# Side-chain chemistry of a minibinder for an RCK C-terminal domain

A binder for this site has to cover a patch of β-sheet where valine, glycine and alanine lie beside acidic and basic side chains. The chemical problem is to bury the nonpolar surface while leaving nearby charges and backbone groups with suitable partners. The target is an RCK C-terminal domain-containing protein from Streptomycetaceae, possibly represented here by a single domain. All structures and outcomes below are computed predictions, and none has been measured.

Target sequence: MMKALEAPHPKIEIVQVDSAGSDLLAVVVRCLATTQVGARFRCVGRHGRPVDLALAEIRRSPQAVVTEVDPPHGAHFVFTGAGADDLQFKAGDVLRGINPGA

Starting binder, 67 residues: MNKLKQKFIGEIEYKGITYKAYLIKMGENKYTIQFIEDDGSFIFADVPEKFLKYTKEELKEILKKIV

Predicted complex (target, then binder):
Amino acid sequence: MMKALEAPHPKIEIVQVDSAGSDLLAVVVRCLATTQVGARFRCVGRHGRPVDLALAEIRRSPQAVVTEVDPPHGAHFVFTGAGADDLQFKAGDVLRGINPGA
Amino acid sequence: MNKLKQKFIGEIEYKGITYKAYLIKMGENKYTIQFIEDDGSFIFADVPEKFLKYTKEELKEILKKIV
């Protein structure tokens, strides 16, 4: 019997940071493993400060807001999280997180 | 949607879909190719660091492996 296998951890590569505010981060990403709205990413900001990002929106195109994205797709992500402006992501940074309900 | 810092490298058609291809620098010796469809959706493909120019035939072969 085969257990249903979800990719246990969402995985994305930062392509570009579009904007970064105190509680909101907008980025373009390359999807490396299935990533769902509601996914959480624990990051470390300036001076070691923890930042817990929640994925609030995935947009594949100007007209397409979706609930998940799979490789090899790219998307625009909007994250929420206190201290998001402490993050200094650059192109090529890889993030791993946890999808909701995991 | 937002424009990436990219260099246009070609336009190809595959299985009736038109793709515009852009080379995107991801790091010192790391690049990816973005293929953008007419509706603005996009996908990314890996490329070797030393291949920064592509013919339409090469772009088509890269795209074919990921779609």

In the starting model, the binder's fourth strand pairs with the target backbone, F42 hydrogen-bonding to target G74 and F44 to target P72. The binder's N-terminal loop runs past target Q16, and its K30 and D46 form salt bridges with target E13 and R30, respectively. Each variant is compared with the parent, the best design up to that point. Edits are always in the binder, and target residues are marked as such.

## 1. L4A + K30A + T32I + F42L

Together these edits are predicted to be harmless, and the parent stays. L42 keeps the backbone pairing with target G74 but loses the ring's contacts with target V28, A75 and H76. A4 shifts to target V15, and A30 gives up the salt bridge. New packing of I32 against target R30, and of M26 against target G92, may offset these losses.

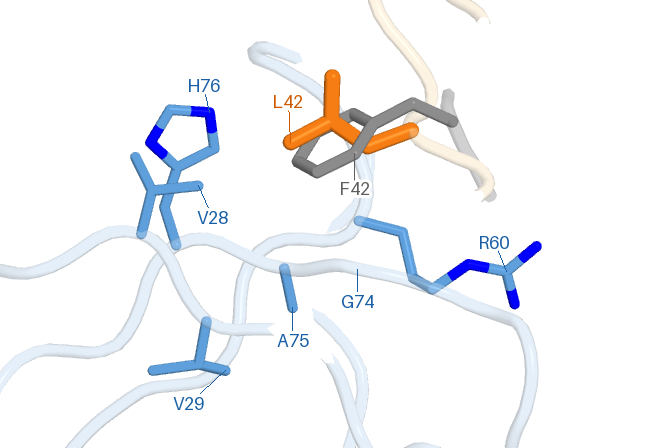
F42L near target V28, G74 and H76, with the old side chain gray, the new one orange and target residues blue. Here and below, any dashes link polar atoms that lie close in one sampled model; the text goes by what most predictions agree on, which may be fewer bonds.

## 2. M1L + N2R + T32W + F44K

This variant is predicted to destabilize the complex severely. No reliable bound arrangement emerges, so its contacts cannot be read. In the parent, F44 covers target V15, R30 and G74. Lysine would bring a positive charge beside that arginine, a plausible liability, though bulky W32 or the loop edits may contribute.

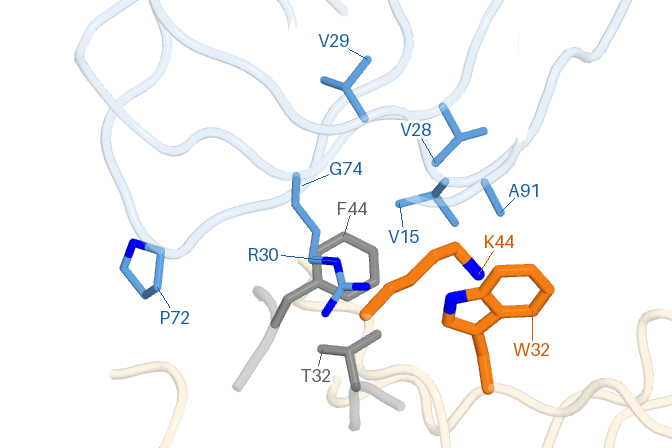
F44K and T32W with target V15, R30 and G74.

## 3. D39E + F42V

The modelled interaction gets much weaker, and the binder's placement becomes uncertain. Loop residue D39 only grazes the target in the parent, so suspicion falls on V42. A short, branched side chain probably cannot span target V28, A75 and H76 as phenylalanine does.

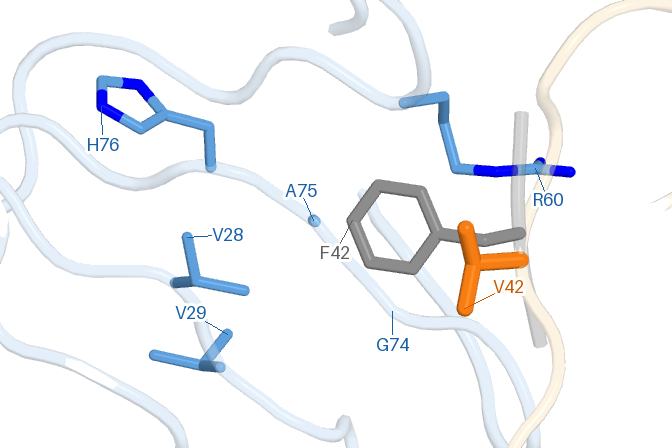
F42V with target V28, A75 and H76.

## 4. K3H + F44S

The pair underperforms badly in silico. S44 still meets target R30, but the packing against target V15 and G74 and the backbone bond to target P72 disappear. H3 loses its backbone bond to target Q16, and D46 sits unfavorably near target E13. A small hydroxyl side chain seems a poor cover for this patch.

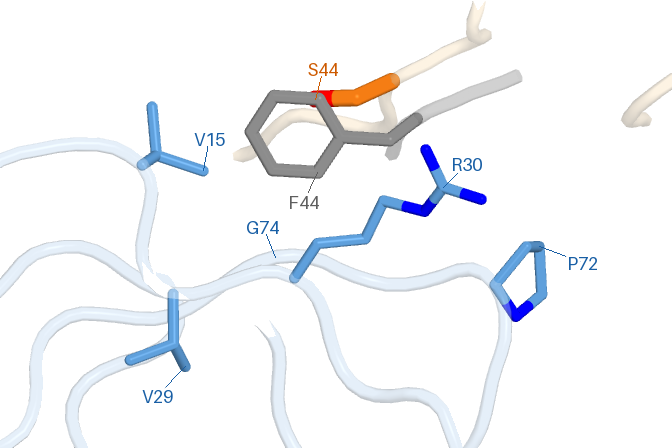
F44S with target V15, R30 and P72.

## 5. G40Q + F44D

These edits are predicted to be very harmful, leaving no dependable model of the complex. Aspartate could in principle pair with target R30, but it would replace the ring over target V15 with a charge that is costly to bury. Q40 also adds bulk where glycine skirts the target's R60–P62 loop.

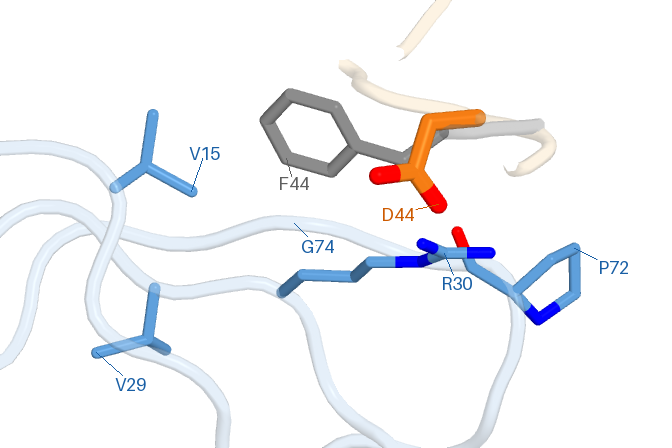
F44D, with the variant laid onto the earlier design's pose, beside target V15, R30 and G74.

## 6. M1L + N2Q + K30E + F42L

A large weakening of binding is predicted. E30 turns the salt bridge with target E13 into a meeting of like charges, and L42 again retains only target G74. The loop also loses K3's bond to target Q16 and L4's contact with target V28. Since variant 1 tolerates F42L, the charge reversal and the lack of compensating packing at position 32 may explain the difference.

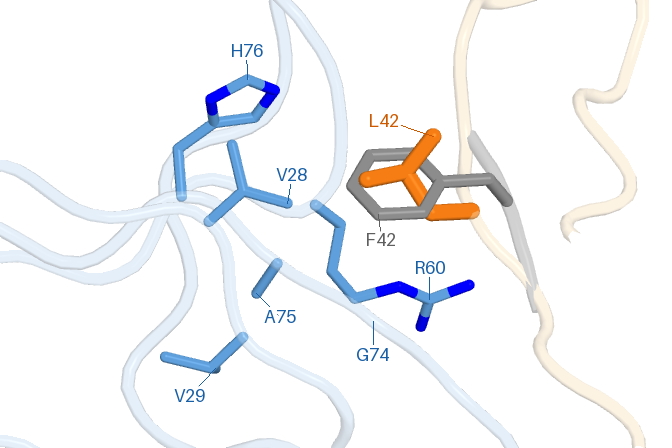
F42L with target V28, G74 and A75.

## 7. K5R + A45E

This combination is predicted to weaken binding. Arginine preserves the charge at loop position 5, yet the backbone hydrogen bond to target Q16 is lost. On the fourth strand, A45 just brushes target R30, and E45 forms no salt bridge with it. The loop apparently gives up an anchor for nothing in return.

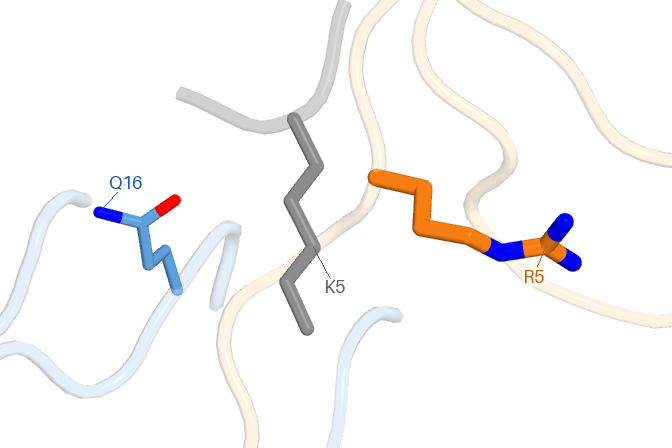
K5R beside target Q16.

## 8. L4I + K30L

The variant underperforms the parent in silico. I4 gains a backbone bond to target Q16 as K3 loses its own, and it no longer reaches target V28, which F44 now contacts. L30 exchanges the salt bridge for glancing contact with target A91 and G92, probably too little burial to repay the loss.

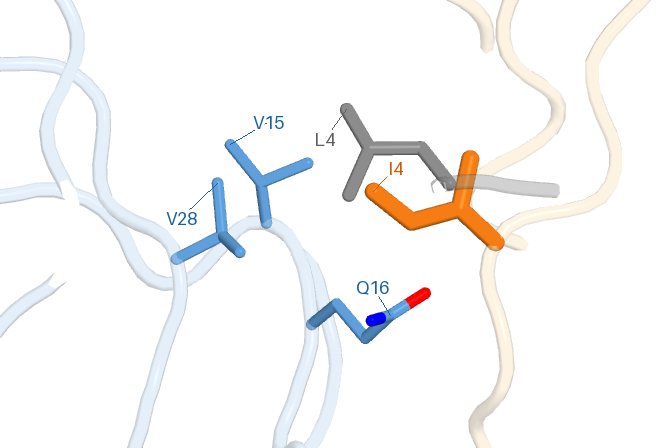
L4I with target V15, Q16 and V28.

## 9. M1S + K3R + K5E + M26Q

The modelled interaction gets weaker. Neither R3 nor E5 retains a backbone bond to target Q16, and S1 leaves target H76. On the second strand, M26 rests against target E13 and V15, whereas the more polar Q26 hardly reaches them. Loop anchoring and nonpolar cover decline together, so their costs cannot be separated.

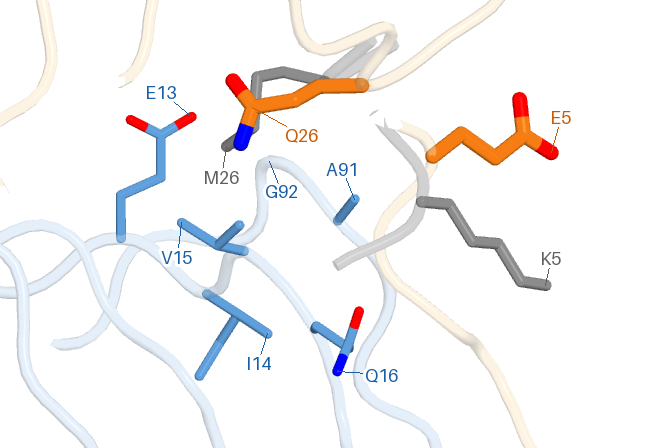
M26Q and K5E with target E13, V15 and Q16.

## 10. K5E + F42E + I43K + I66F

This set is predicted to destabilize the complex greatly, and no trustworthy binding geometry results. In the parent, F42 lies over target V28 and A75, I43 against target P72 and H73, and the helix residue I66 against target P72. Placing charges at two neighboring nonpolar positions is a likely cause.

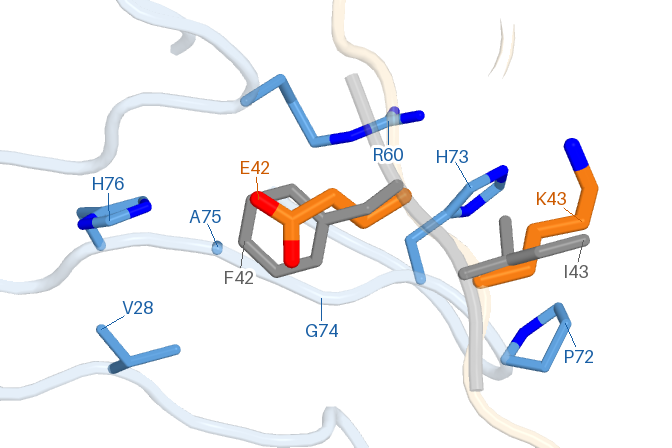
F42E and I43K with target V28, P72, H73 and G74.

## 11. D39M + F42Y

Binding is predicted to weaken sharply, with the binder's position left unresolved. Tyrosine keeps the ring at position 42 but adds a hydroxyl, which may find neither room nor a partner near target V28 and H76. M39 also removes a loop charge, so tyrosine's part remains an inference.

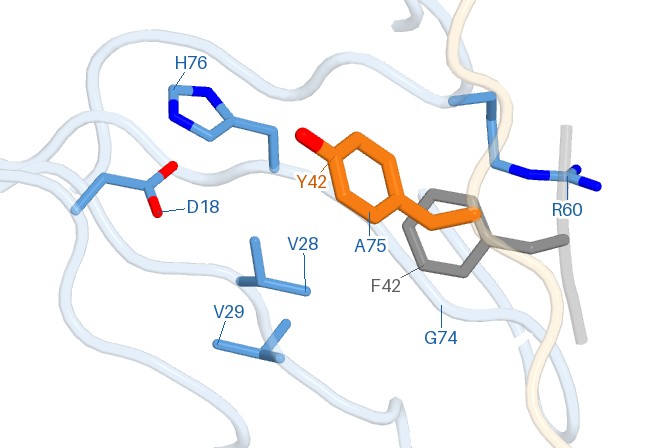
F42Y with target D18, V28 and H76.

## 12. M1W + D39T + F44I + A45Y

In silico, this variant falls far below the parent and yields no credible docked structure. I44 is nonpolar but lacks the flat face that F44 lays across target V15, R30 and G74. Shape may therefore matter here, although the added bulk of Y45 and W1 could also be responsible.

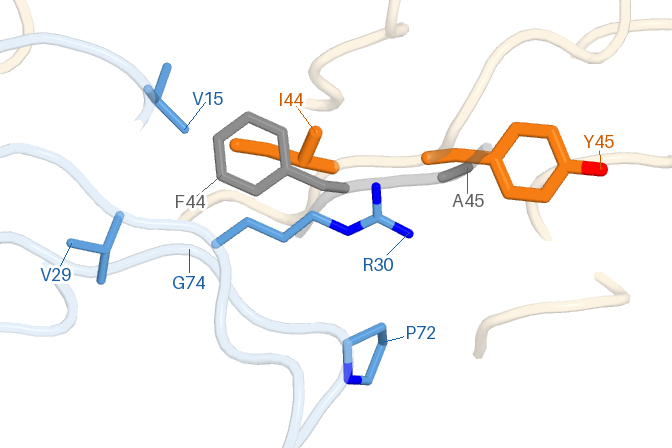
F44I and A45Y with target V15, R30 and P72.

## 13. G40D + F42Q

The two edits are predicted to be strongly harmful. Q42 maintains backbone pairing with target G74 but abandons target V28, A75 and H76, and L4 also leaves target V28. D40 lies near target R60 without forming a salt bridge. Strand pairing seems insufficient once the adjacent nonpolar surface is uncovered.

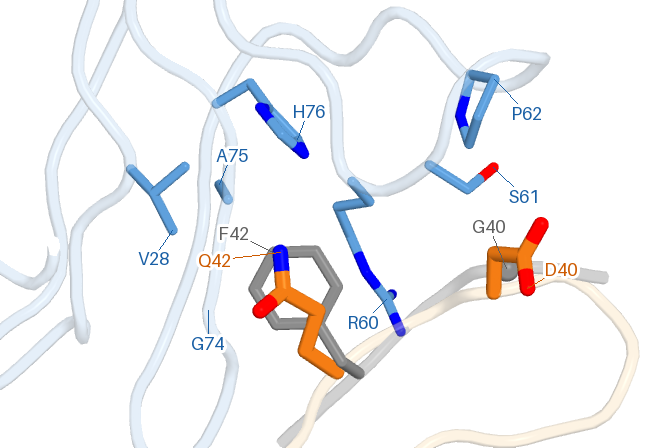
F42Q and G40D with target V28, R60 and G74.

## 14. M1F + L4H

This pair is predicted to stabilize the complex, and it becomes the parent. Where M1 meets only target H76, F1 also lies along target R59 through P62 and makes a backbone hydrogen bond to target H76. H4 keeps target Q16 but loses target V28, while N2 and K3 lose their contacts. The ring's broader footprint plausibly outweighs these losses.

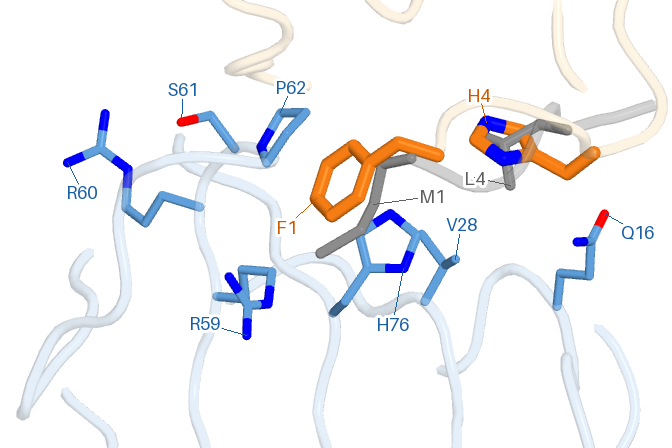
M1F and L4H with target Q16, R59, P62 and H76.

## 15. H4L + Q6R + S41D + I43M

The modelled interaction gets stronger, and all four edits pass into the new parent. S41 has only marginal contact, but D41 forms a salt bridge with target R60 and a hydrogen bond to target H73. Restored L4 regains target V28, M43 keeps isoleucine's partners, and R6 makes no lasting contact.

Elsewhere, K3 recovers its bond to target Q16, I24 meets target V15, and the F42 backbone bonds to target H73, while F1 withdraws from target R60–P62. The new polar pairing and restored leucine are likely contributors, though neither is tested alone.

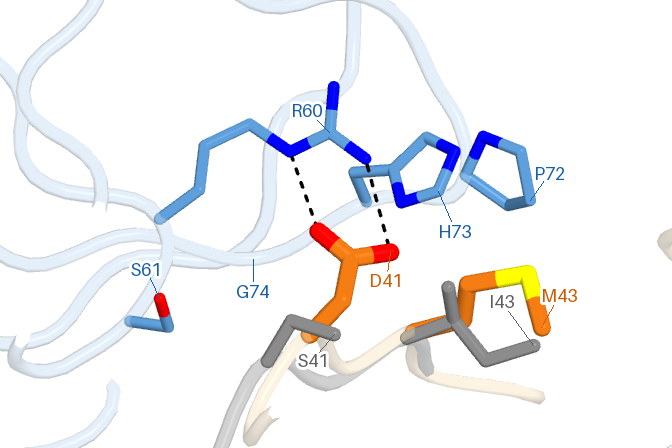
I43M and S41D with target R60, P72 and H73.

## 16. K5R + I24R + T32H + F42V

This variant is predicted to weaken binding greatly. R24 hydrogen-bonds to the target V15 backbone, and H32 to target E13 and R30. However, V42 keeps only target G74, and R5 again loses target Q16. Like charges also meet, K30 near target R30 and D46 near target E13. The added hydrogen bonds apparently cannot cover these costs.

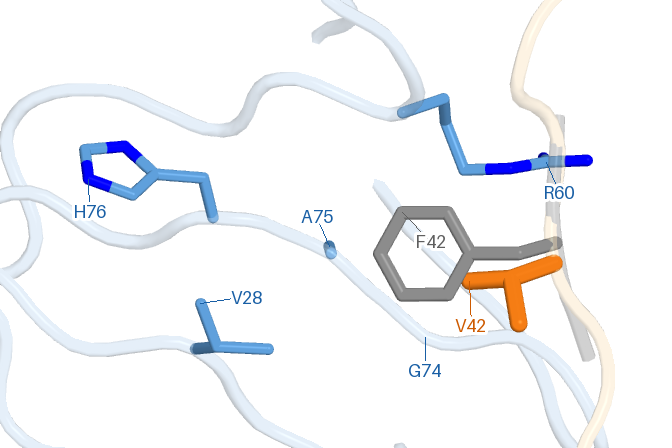
F42V with target V28, G74 and H76.

## 17. I24V + F42R

The complex is predicted to be much less stable with these edits. R42 preserves the backbone bonds and reaches the target R60 backbone, yet it leaves target V28, A75 and H76. L4 also slips off target V28, and the shorter V24 scarcely reaches target V15. Lost nonpolar cover is again the probable cause.

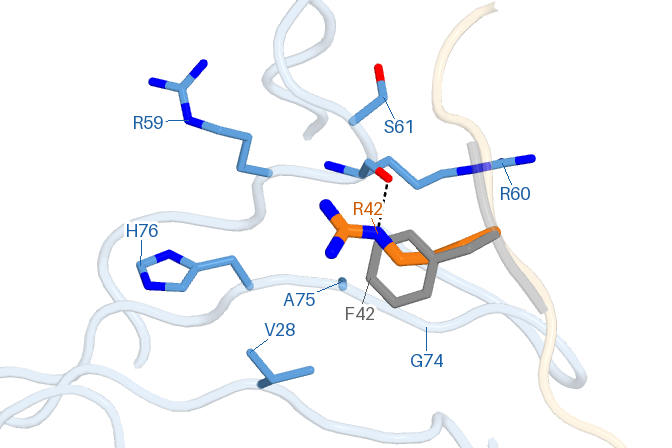
F42R with target V28, R60 and G74.

## 18. L4I + F44Y

These conservative edits are predicted to be harmful. Y44 keeps all of phenylalanine's partners, and I4 adds target V15 to leucine's. I24 loses target V15 and F42 loses its bond to target H73, suggesting a subtle shift, but the contacts do not clearly explain the decline.

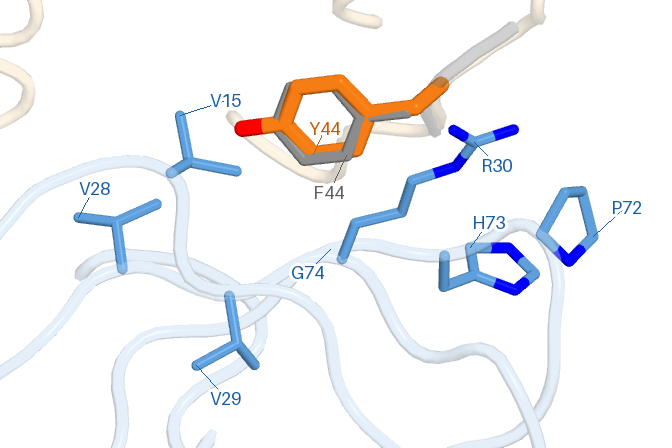
F44Y with target V15, R30 and G74.

## 19. F1Y + L4E + F42N + I66H

The variant underperforms by a wide margin in silico. N42 hydrogen-bonds to the backbone of target R60 and G74 but sheds the ring's wider packing. E4 disengages, the neighboring loop bonds to target Q16 vanish, and D41 loses target H73. H66 only skims target P72, and position 1 is marginal before and after. Polar replacements at several packing positions probably act together.

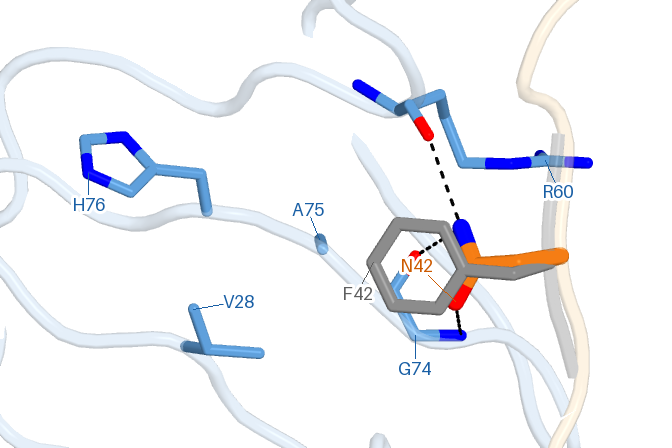
F42N with target V28, R60 and G74.

## The best design and what the target favors

Variant 15 is the best design, and it far outperforms the starting binder in silico, with a confidently modelled interface. Its net edits are M1F + Q6R + S41D + I43M.

Final binder: FNKLKRKFIGEIEYKGITYKAYLIKMGENKYTIQFIEDDGDFMFADVPEKFLKYTKEELKEILKKIV

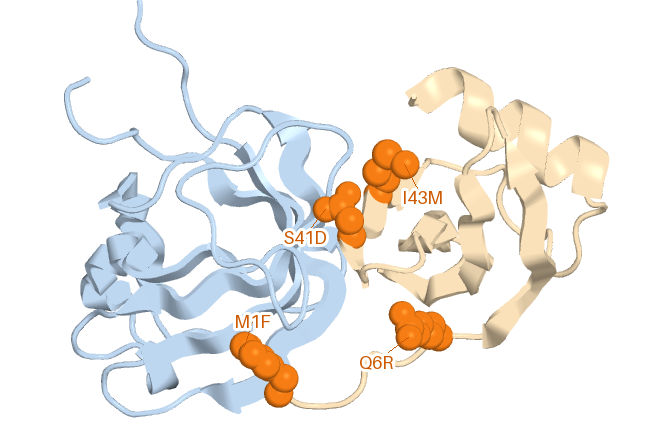
The final complex, with the target pale blue, the binder pale orange and side chains that differ from the start as orange spheres.

The predictions favor a binder strand paired with target P72 and G74 and carrying phenylalanine at positions 42 and 44. F42 covers target V28, A75 and H76, while F44 covers target V15 and R30. Every variant replacing either ring fares worse, except one containing F42L, although other edits always accompany these replacements.

Around this core, the models favor nonpolar side chains: L4 on target V28, I24 and M26 on target V15, and M43 and I66 on target P72. They also favor a loop that holds target Q16 through the backbone of K3 and K5. F1 arrives with a predicted gain, but its broad contacts do not persist, so its role is uncertain.

At the rim, the favored charges are complementary, with D41 facing target R60, D46 facing target R30 and K30 facing target E13, though the last is dispensable in one variant. The predictions disfavor like-charge neighbors, small or polar replacements for the two rings, and extra hydrogen bonds gained at the expense of nonpolar packing.